# Design review: a minibinder against a copper-binding protein

This site on a copper-binding protein poses a problem of mixed chemistry. Its strands expose valine, methionine and alanine side chains among histidine, glutamine and charged residues, so a binder has to cover nonpolar surface while compensating polar groups for the water they lose.

Target sequence: MNKTLMAILLSVTATSVFASMDHSNMNQNKMDHSMMNMDGMSEVGMPAKGAQPDKVIHVVLNDDMTIQFKKEVNIEPNDVVQFVVMNVGKIDHEFTIGSAKEQLEHREMMKSMPHHMHDSGSAVTVKPGEAKQLLWHFHGDNRVEFACNIPGHAEAGMVKKVTL

Starting binder, 80 residues: QKYDELEEIINNRNDDLSLDEKLDILVERGIITEEDAEALREAGEELISKMPGKLAEVLIGNEEFYFYLDKNGYFHAIFQ

Backbone model:
Amino acid sequence: MNKTLMAILLSVTATSVFASMDHSNMNQNKMDHSMMNMDGMSEVGMPAKGAQPDKVIHVVLNDDMTIQFKKEVNIEPNDVVQFVVMNVGKIDHEFTIGSAKEQLEHREMMKSMPHHMHDSGSAVTVKPGEAKQLLWHFHGDNRVEFACNIPGHAEAGMVKKVTL
Amino acid sequence: QKYDELEEIINNRNDDLSLDEKLDILVERGIITEEDAEALREAGEELISKMPGKLAEVLIGNEEFYFYLDKNGYFHAIFQ
Repeated sequence: MNKTLMAILLSVTATSVFASMDHSNMNQNKMDHSMMNMDGMSEVGMPAKGAQPDKVIHVVLNDDMTIQFKKEVNIEPNDVVQFVVMNVGKIDHEFTIGSAKEQLEHREMMKSMPHHMHDSGSAVTVKPGEAKQLLWHFHGDNRVEFACNIPGHAEAGMVKKVTL
Repeated sequence: QKYDELEEIINNRNDDLSLDEKLDILVERGIITEEDAEALREAGEELISKMPGKLAEVLIGNEEFYFYLDKNGYFHAIFQ
């Protein structure tokens, strides 16, 4: 009887601490996620580095300005996808995930600051004969664009549009 | 097809099999020869020693594959 009452009191105290810490941590995590989303914010999702992917997509970049997915892949909302991005051409190519607006903004940035934005949570630059990976959690707008934003390449048709 | 099954076995990340074990399965099923398995093993060793980021081309029978080791330690085989 008395030992049980002490256990109950300890549980109530621990519950109060957890509830307060959970609320505080949840608010802090929401703020941190908002700041992290602002830094890597995208209308079509967010980086998923370190997550277990739901799907793996093999992407071929080529000098004919194509972005080829080797298999037909049905990306669904909330999927975490690992993109394995292979450059089989002889010049550098980029693979960037974003909305149409974000792709245009990134493309303009590449024109003004070439060689300074190689890799990010949403973009990889791949040298000839090399491969890189990019992990993405799809959410938000279902109108997704994949593009190479090296100056001139998207204008030459190096864009792949997908609606989820 | 043979190439689809080769890709499926090599690219499966949920089976907890090493490259060597996957190559043994491919040979046992007649999908590749022992010579093909040795070529893939040698390419895998080269990818390990040159990590990260290299893409190998490997000839299996008369067909070329891209072979890649990702940053998480998974091999990828992709028919050209």

Nothing was measured; every structure and outcome described here was computed.

In the starting model, the binder's second and third strands lay against target His58, Val84, Met86 and Val88, while a binder loop made backbone hydrogen bonds to target Gly129 and Ala131. Each variant was built from, and compared with, the best design so far, called the reference.

## 1. Binder positions 51, 78 and 79

Mutating methionine 51 to glutamate, isoleucine 78 to lysine and phenylalanine 79 to leucine was predicted to make binding much weaker. Binder Ile78 had rested against target His58, Lys70 and Met86, Phe79 had bonded to Lys70 through its backbone, and Met51 had no stable partner. The variant could not be placed reliably. Charge at position 78 was a plausible cause, though not isolated here.

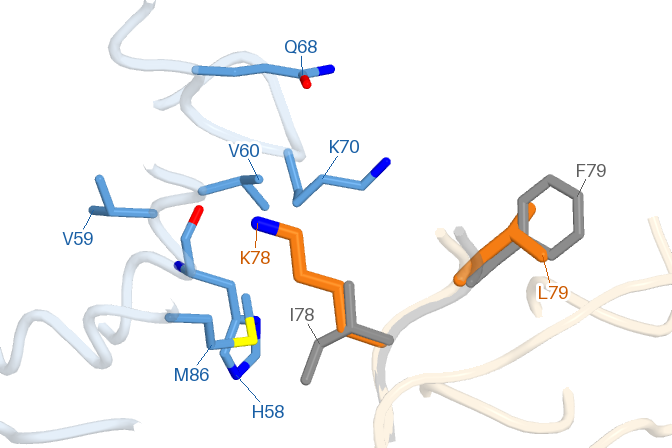
Isoleucine 78 to lysine and phenylalanine 79 to leucine, overlaid on the reference pose near target His58, Lys70 and Met86, with old side chains gray, new ones orange and target residues blue. Throughout, dashed lines are the polar contacts of just the one model drawn; only those that persist from model to model count as bonds in the text.

## 2. Binder position 55

As a result of mutating leucine 55 to asparagine, predicted affinity decreased sharply. The leucine had contacted target Met86, Gly129 and Glu130, with its backbone bonded to that of Gly129. No dependable pose remained. Asparagine is similar in size but polar, which suggested that this loop needed a nonpolar anchor.

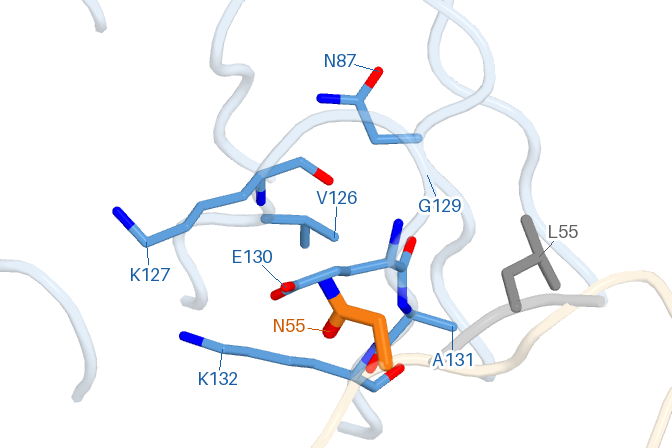
Leucine 55 to asparagine, overlaid on the reference pose beside target Gly129, Glu130 and Ala131.

## 3. Binder position 78

With isoleucine 78 changed to arginine, computed affinity moved far downward. The packing against target His58, Lys70 and Met86 gave way to an uncertain placement. A long, positive side chain probably suited neither the methionine surface nor the neighbouring lysine.

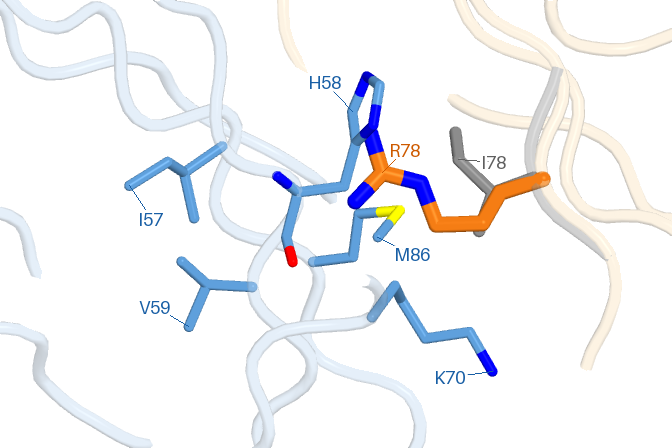
Isoleucine 78 to arginine, overlaid on the reference pose near target His58, Lys70 and Met86.

## 4. Binder positions 53, 55 and 68

Prediction placed glycine 53 to tryptophan, leucine 55 to valine and tyrosine 68 to lysine, taken together, far below the reference. Binder Gly53 and Leu55 had supplied the loop's backbone bonds, and Tyr68 had covered target Val84 and Ala131. No clear complex emerged. Crowding in the loop, a shorter anchor or charge on a nonpolar patch could each have contributed.

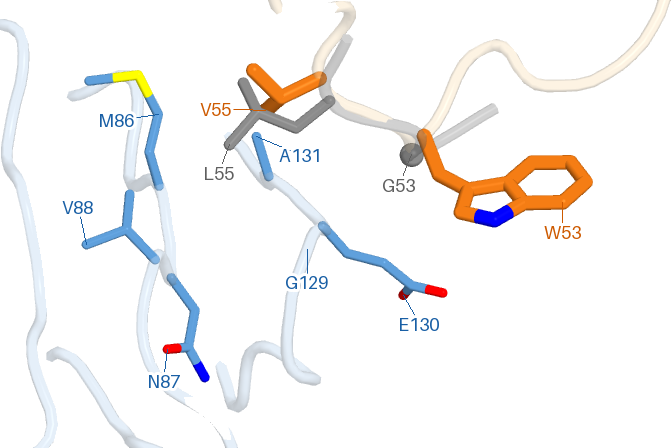
Leucine 55 to valine and glycine 53 to tryptophan, overlaid on the reference pose near target Met86, Gly129 and Ala131.

## 5. Binder positions 50, 54 and 55

Carrying lysine 50 to leucine, lysine 54 to histidine and leucine 55 to valine, the binder formed a weaker modelled interaction than the reference. Binder His54 only grazed target Gly129, whereas the lysine had formed a salt bridge with Glu130. In a shifted pose, binder Val55 still reached target Met86 but lacked the backbone bond to Gly129. Either loss may have mattered; position 50 had no lasting contact before or after.

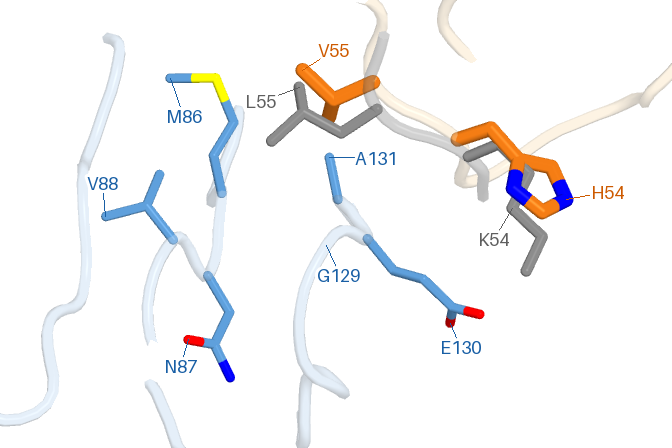
Leucine 55 to valine and lysine 54 to histidine beside target Met86, Gly129 and Glu130.

## 6. Binder positions 53, 76 and 78

The variant with glycine 53 to aspartate, histidine 76 to leucine and isoleucine 78 to lysine was predicted to bind far worse. Binder His76 had touched target Val84 and hydrogen-bonded to His58, a bond that a leucine side chain cannot make. Two other contact positions gained charges, and without a trustworthy pose the effects could not be separated.

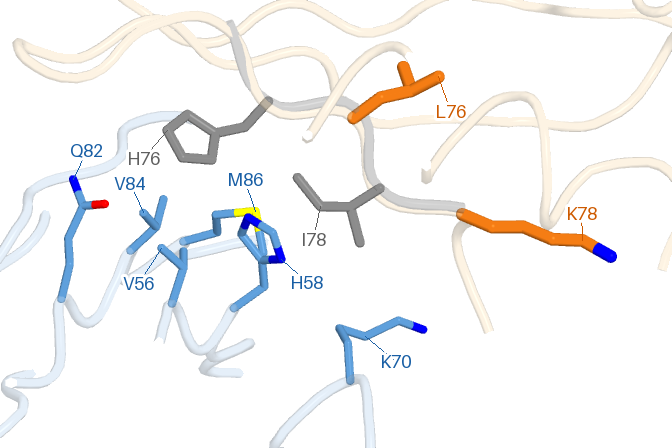
Isoleucine 78 to lysine and histidine 76 to leucine, overlaid on the reference pose near target His58, Val84 and Met86.

## 7. Binder position 57

Mutating glutamate 57 to lysine made little difference to predicted binding. Neither residue engaged the target steadily, which probably explained why the charge reversal was tolerated. A salt bridge from binder Glu7 to target Lys71 disappeared at no evident cost. The starting design remained the reference.

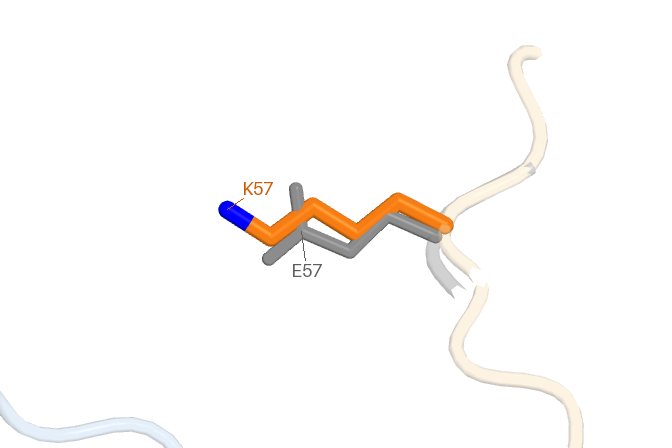
Glutamate 57 to lysine, with the old binder overlaid on the new pose and no target residue near enough to draw.

## 8. Binder positions 11, 13 and 70

As a result of asparagine 11 to aspartate, arginine 13 to threonine and aspartate 70 to histidine, expected affinity fell steeply. Binder Arg13 and Asp70 had both hydrogen-bonded to target Gln82, with the arginine also lying against Pro53. Binder Asn11 had only brushed target His58. The variant had no reliable placement, perhaps because both partners of Gln82 changed at once.

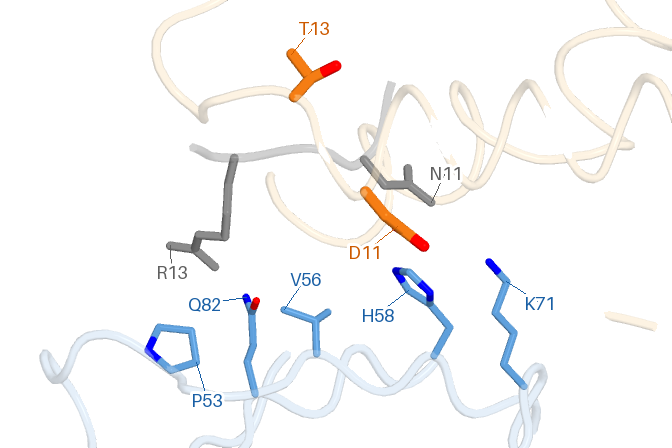
Arginine 13 to threonine and asparagine 11 to aspartate, overlaid on the reference pose near target Pro53, His58 and Gln82.

## 9. Binder position 68

With tyrosine 68 changed to tryptophan, predicted affinity moved upward. The larger ring kept the contacts with target Val84 and Ala131 and also reached Lys132. The pose shifted and binder Lys54 lost its salt bridge to target Glu130, so the broader aromatic cover apparently outweighed that loss. This variant became the reference.

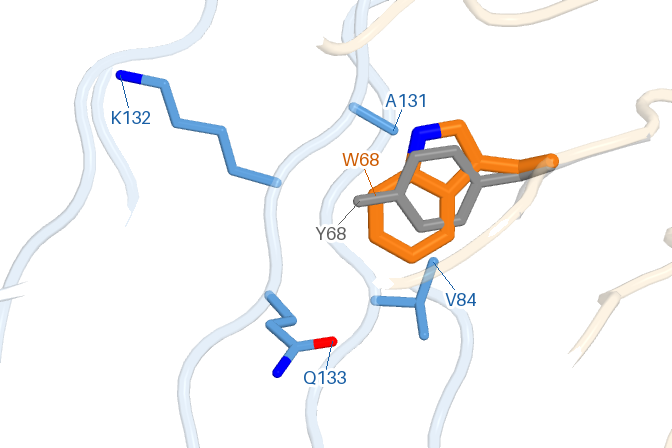
Tyrosine 68 to tryptophan near target Val84, Ala131 and Lys132, with the old binder overlaid on the new pose.

## 10. Binder positions 52, 72 and 79

Modelling placed the combination of proline 52 to serine, asparagine 72 to aspartate and phenylalanine 79 to leucine above the reference. Their own contacts did not explain this: position 52 still had no steady partner, 72 still bonded to target Gln133, and the backbone of 79 to target Lys70. The pose moved and binder Lys54 regained its bridge to target Glu130, which may have helped. No single mutation could be credited, and all three were carried forward with Trp68.

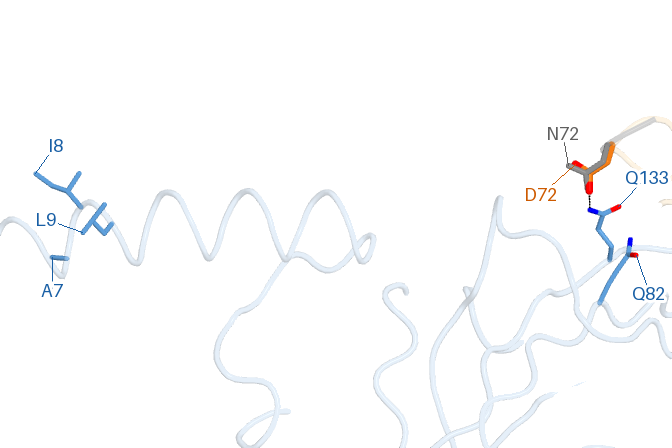
Asparagine 72 to aspartate near target Gln82 and Gln133.

## 11. Binder positions 66, 68 and 72

Carrying tyrosine 66 to aspartate, tryptophan 68 to tyrosine and aspartate 72 to asparagine, the binder had a far weaker predicted interaction than the reference. Its placement was uncertain. Two mutations merely restored starting residues, so suspicion fell, without proof, on binder Asp66, a charge replacing the ring that had covered target Met86 and Val88.

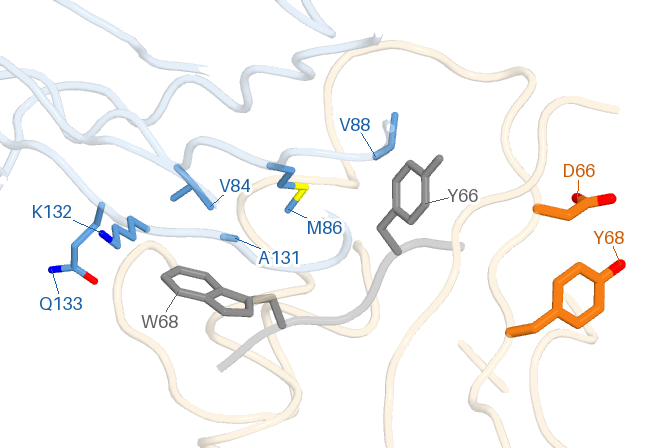
Tryptophan 68 to tyrosine and tyrosine 66 to aspartate, overlaid on the reference pose near target Val84, Met86 and Val88.

## 12. Binder position 66

The tyrosine 66 to isoleucine variant was predicted to bind worse. Isoleucine only skimmed target Met86 and Val88, where the tyrosine had been well seated. Nonpolar character alone seemed insufficient without the reach of the ring.

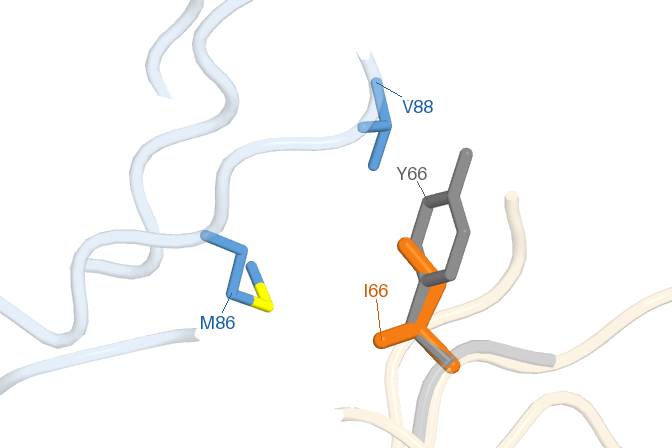
Tyrosine 66 to isoleucine beside target Met86 and Val88, with the old binder overlaid on the new pose.

## 13. Binder positions 14, 66 and 68

Mutating asparagine 14 to aspartate, tyrosine 66 to lysine and tryptophan 68 to valine made computed binding much weaker. Binder Asn14 had hydrogen-bonded to target Gln52, and the two rings had spanned target Val84, Met86, Val88 and Ala131. Removing both rings plausibly left too little nonpolar cover, although there was no convincing pose to confirm it.

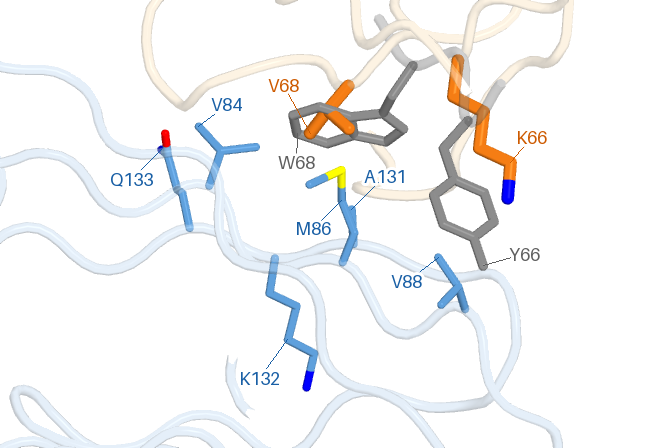
Tryptophan 68 to valine and tyrosine 66 to lysine near target Val84, Met86, Val88 and Ala131.

## 14. Binder positions 8, 66 and 76

As a result of glutamate 8 to glutamine, tyrosine 66 to tryptophan and histidine 76 to threonine, predicted affinity decreased greatly. Position 8 still had no stable contact. Binder Trp66 added a contact with target Val60, while binder Thr76 still touched target His58 but lost both the hydrogen bond to it and the contact with Val84.

Elsewhere, binder Arg13, Asp70 and Lys71 lost interactions with target Pro53, Gln82 and Gln133, respectively, and binder Lys71 approached the like charge of target Lys49. These changes apparently outweighed new salt bridges from binder Asp4 and Glu7 to target Lys71.

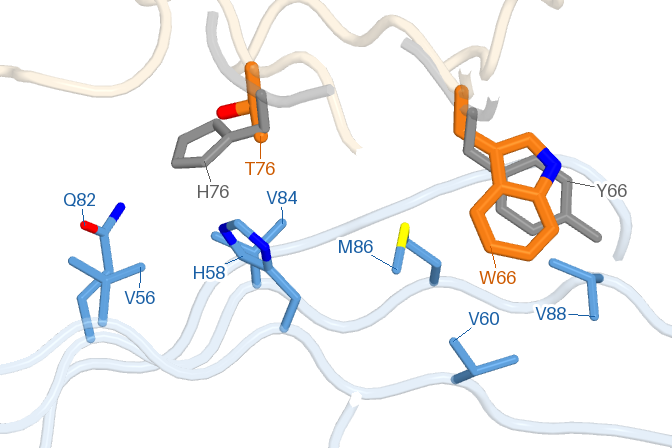
Histidine 76 to threonine and tyrosine 66 to tryptophan near target His58, Val60, Val84 and Met86.

## 15. Binder position 7

With glutamate 7 changed to aspartate, modelled affinity moved downward. The glutamate had no steady partner in the reference, whereas the aspartate formed a salt bridge with target Lys71, and binder Arg13 gained contact with target Val56. These gains did not account for the decline.

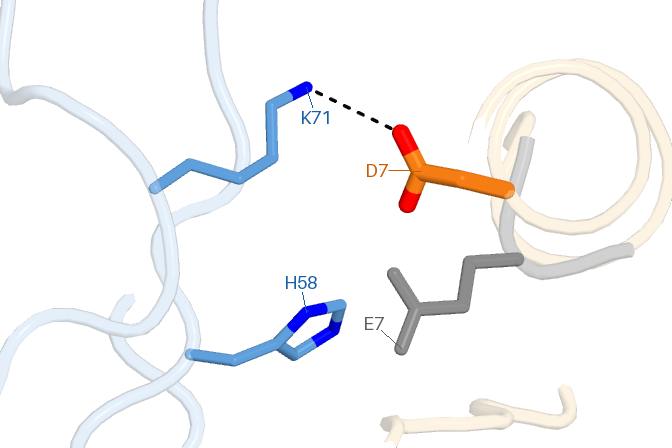
Glutamate 7 to aspartate near target His58 and Lys71.

## 16. Binder positions 11, 13 and 76

Prediction placed asparagine 11 to serine, arginine 13 to leucine and histidine 76 to aspartate, in combination, far below the reference. Binder Asn11 and His76 had both leaned on target His58, and binder Arg13 had bonded to target Gln82. No dependable pose was found, possibly because leucine could not supply that bond and aspartate brought charge toward target Val84.

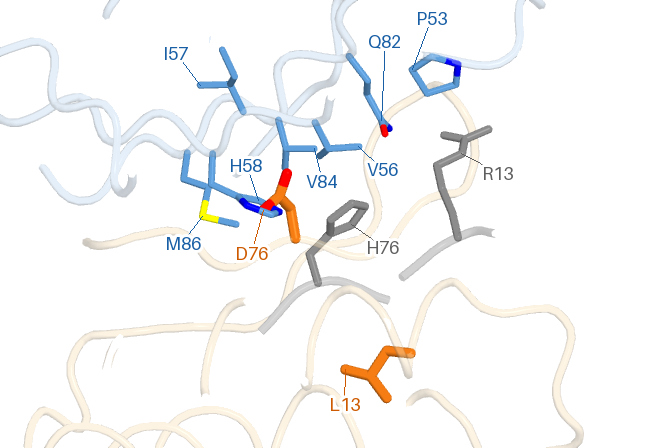
Histidine 76 to aspartate and arginine 13 to leucine, overlaid on the reference pose near target His58, Gln82 and Val84.

## 17. Binder positions 55, 68 and 76

Carrying leucine 55 to asparagine, tryptophan 68 to isoleucine and histidine 76 to phenylalanine, the binder was expected to interact far more weakly than the reference. Its position was unresolved. Binder Asn55 had already been damaging alone and may have sufficed, but the variant also gave up the ring on target Ala131 and the polar group bonded to target His58.

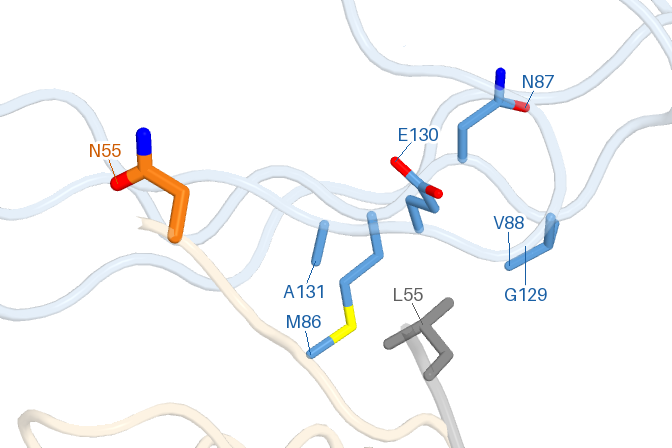
Leucine 55 to asparagine, overlaid on the reference pose near target Met86, Gly129 and Glu130.

## 18. Binder positions 70, 72 and 76

The variant with aspartate 70 to glutamine, aspartate 72 to tyrosine and histidine 76 to serine was predicted to bind much worse. The original residues had hydrogen-bonded to target Gln82, Gln133 and His58, respectively. All three replacements can form hydrogen bonds, yet no credible complex resulted, suggesting that length, shape or charge also mattered.

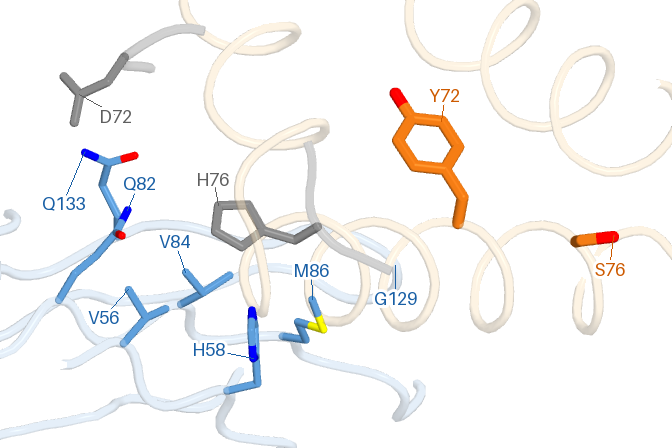
Histidine 76 to serine and aspartate 72 to tyrosine, overlaid on the reference pose near target His58, Gln82 and Gln133.

## The final design and what the target wants

The best design was variant 10, predicted to bind far better than the start. It carried proline 52 to serine, tyrosine 68 to tryptophan, asparagine 72 to aspartate and phenylalanine 79 to leucine.

Final sequence: QKYDELEEIINNRNDDLSLDEKLDILVERGIITEEDAEALREAGEELISKMSGKLAEVLIGNEEFYFWLDKDGYFHAILQ

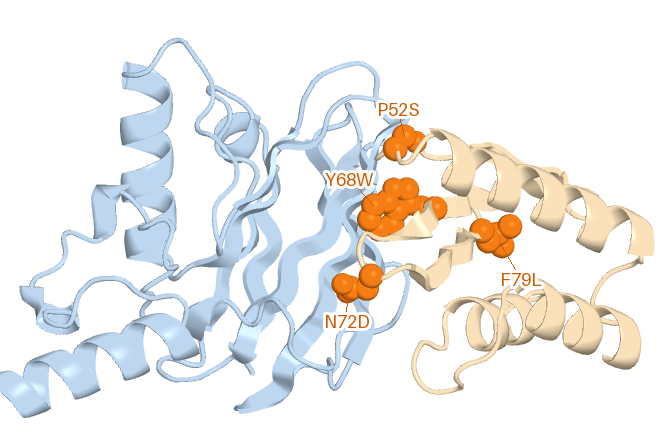
The final complex, with the target pale blue, the binder pale orange and side chains that differ from the start as orange spheres.

The predictions favored broad nonpolar cover over target Val84, Met86, Val88 and Ala131, supplied by binder Leu55, Tyr66, Trp68 and Ile78. Single mutations supported each choice: aliphatic residues at 55 and 78, and aromatic rings at 66 and 68.

Around this centre, the favored design paired the backbone of binder Gly53 and Leu55 with target Ala131 and Gly129. It offered His76 to target His58, Arg13 and Asp70 to target Gln82, Asp72 to target Gln133, and Lys54 to target Glu130. Evidence for these polar side chains came only from combined mutations and was less certain.

The predictions argued against putting charged or small polar residues in the nonpolar centre, shrinking its rings, or replacing several hydrogen-bond partners together. Salt bridges to target Lys71 brought no evident benefit.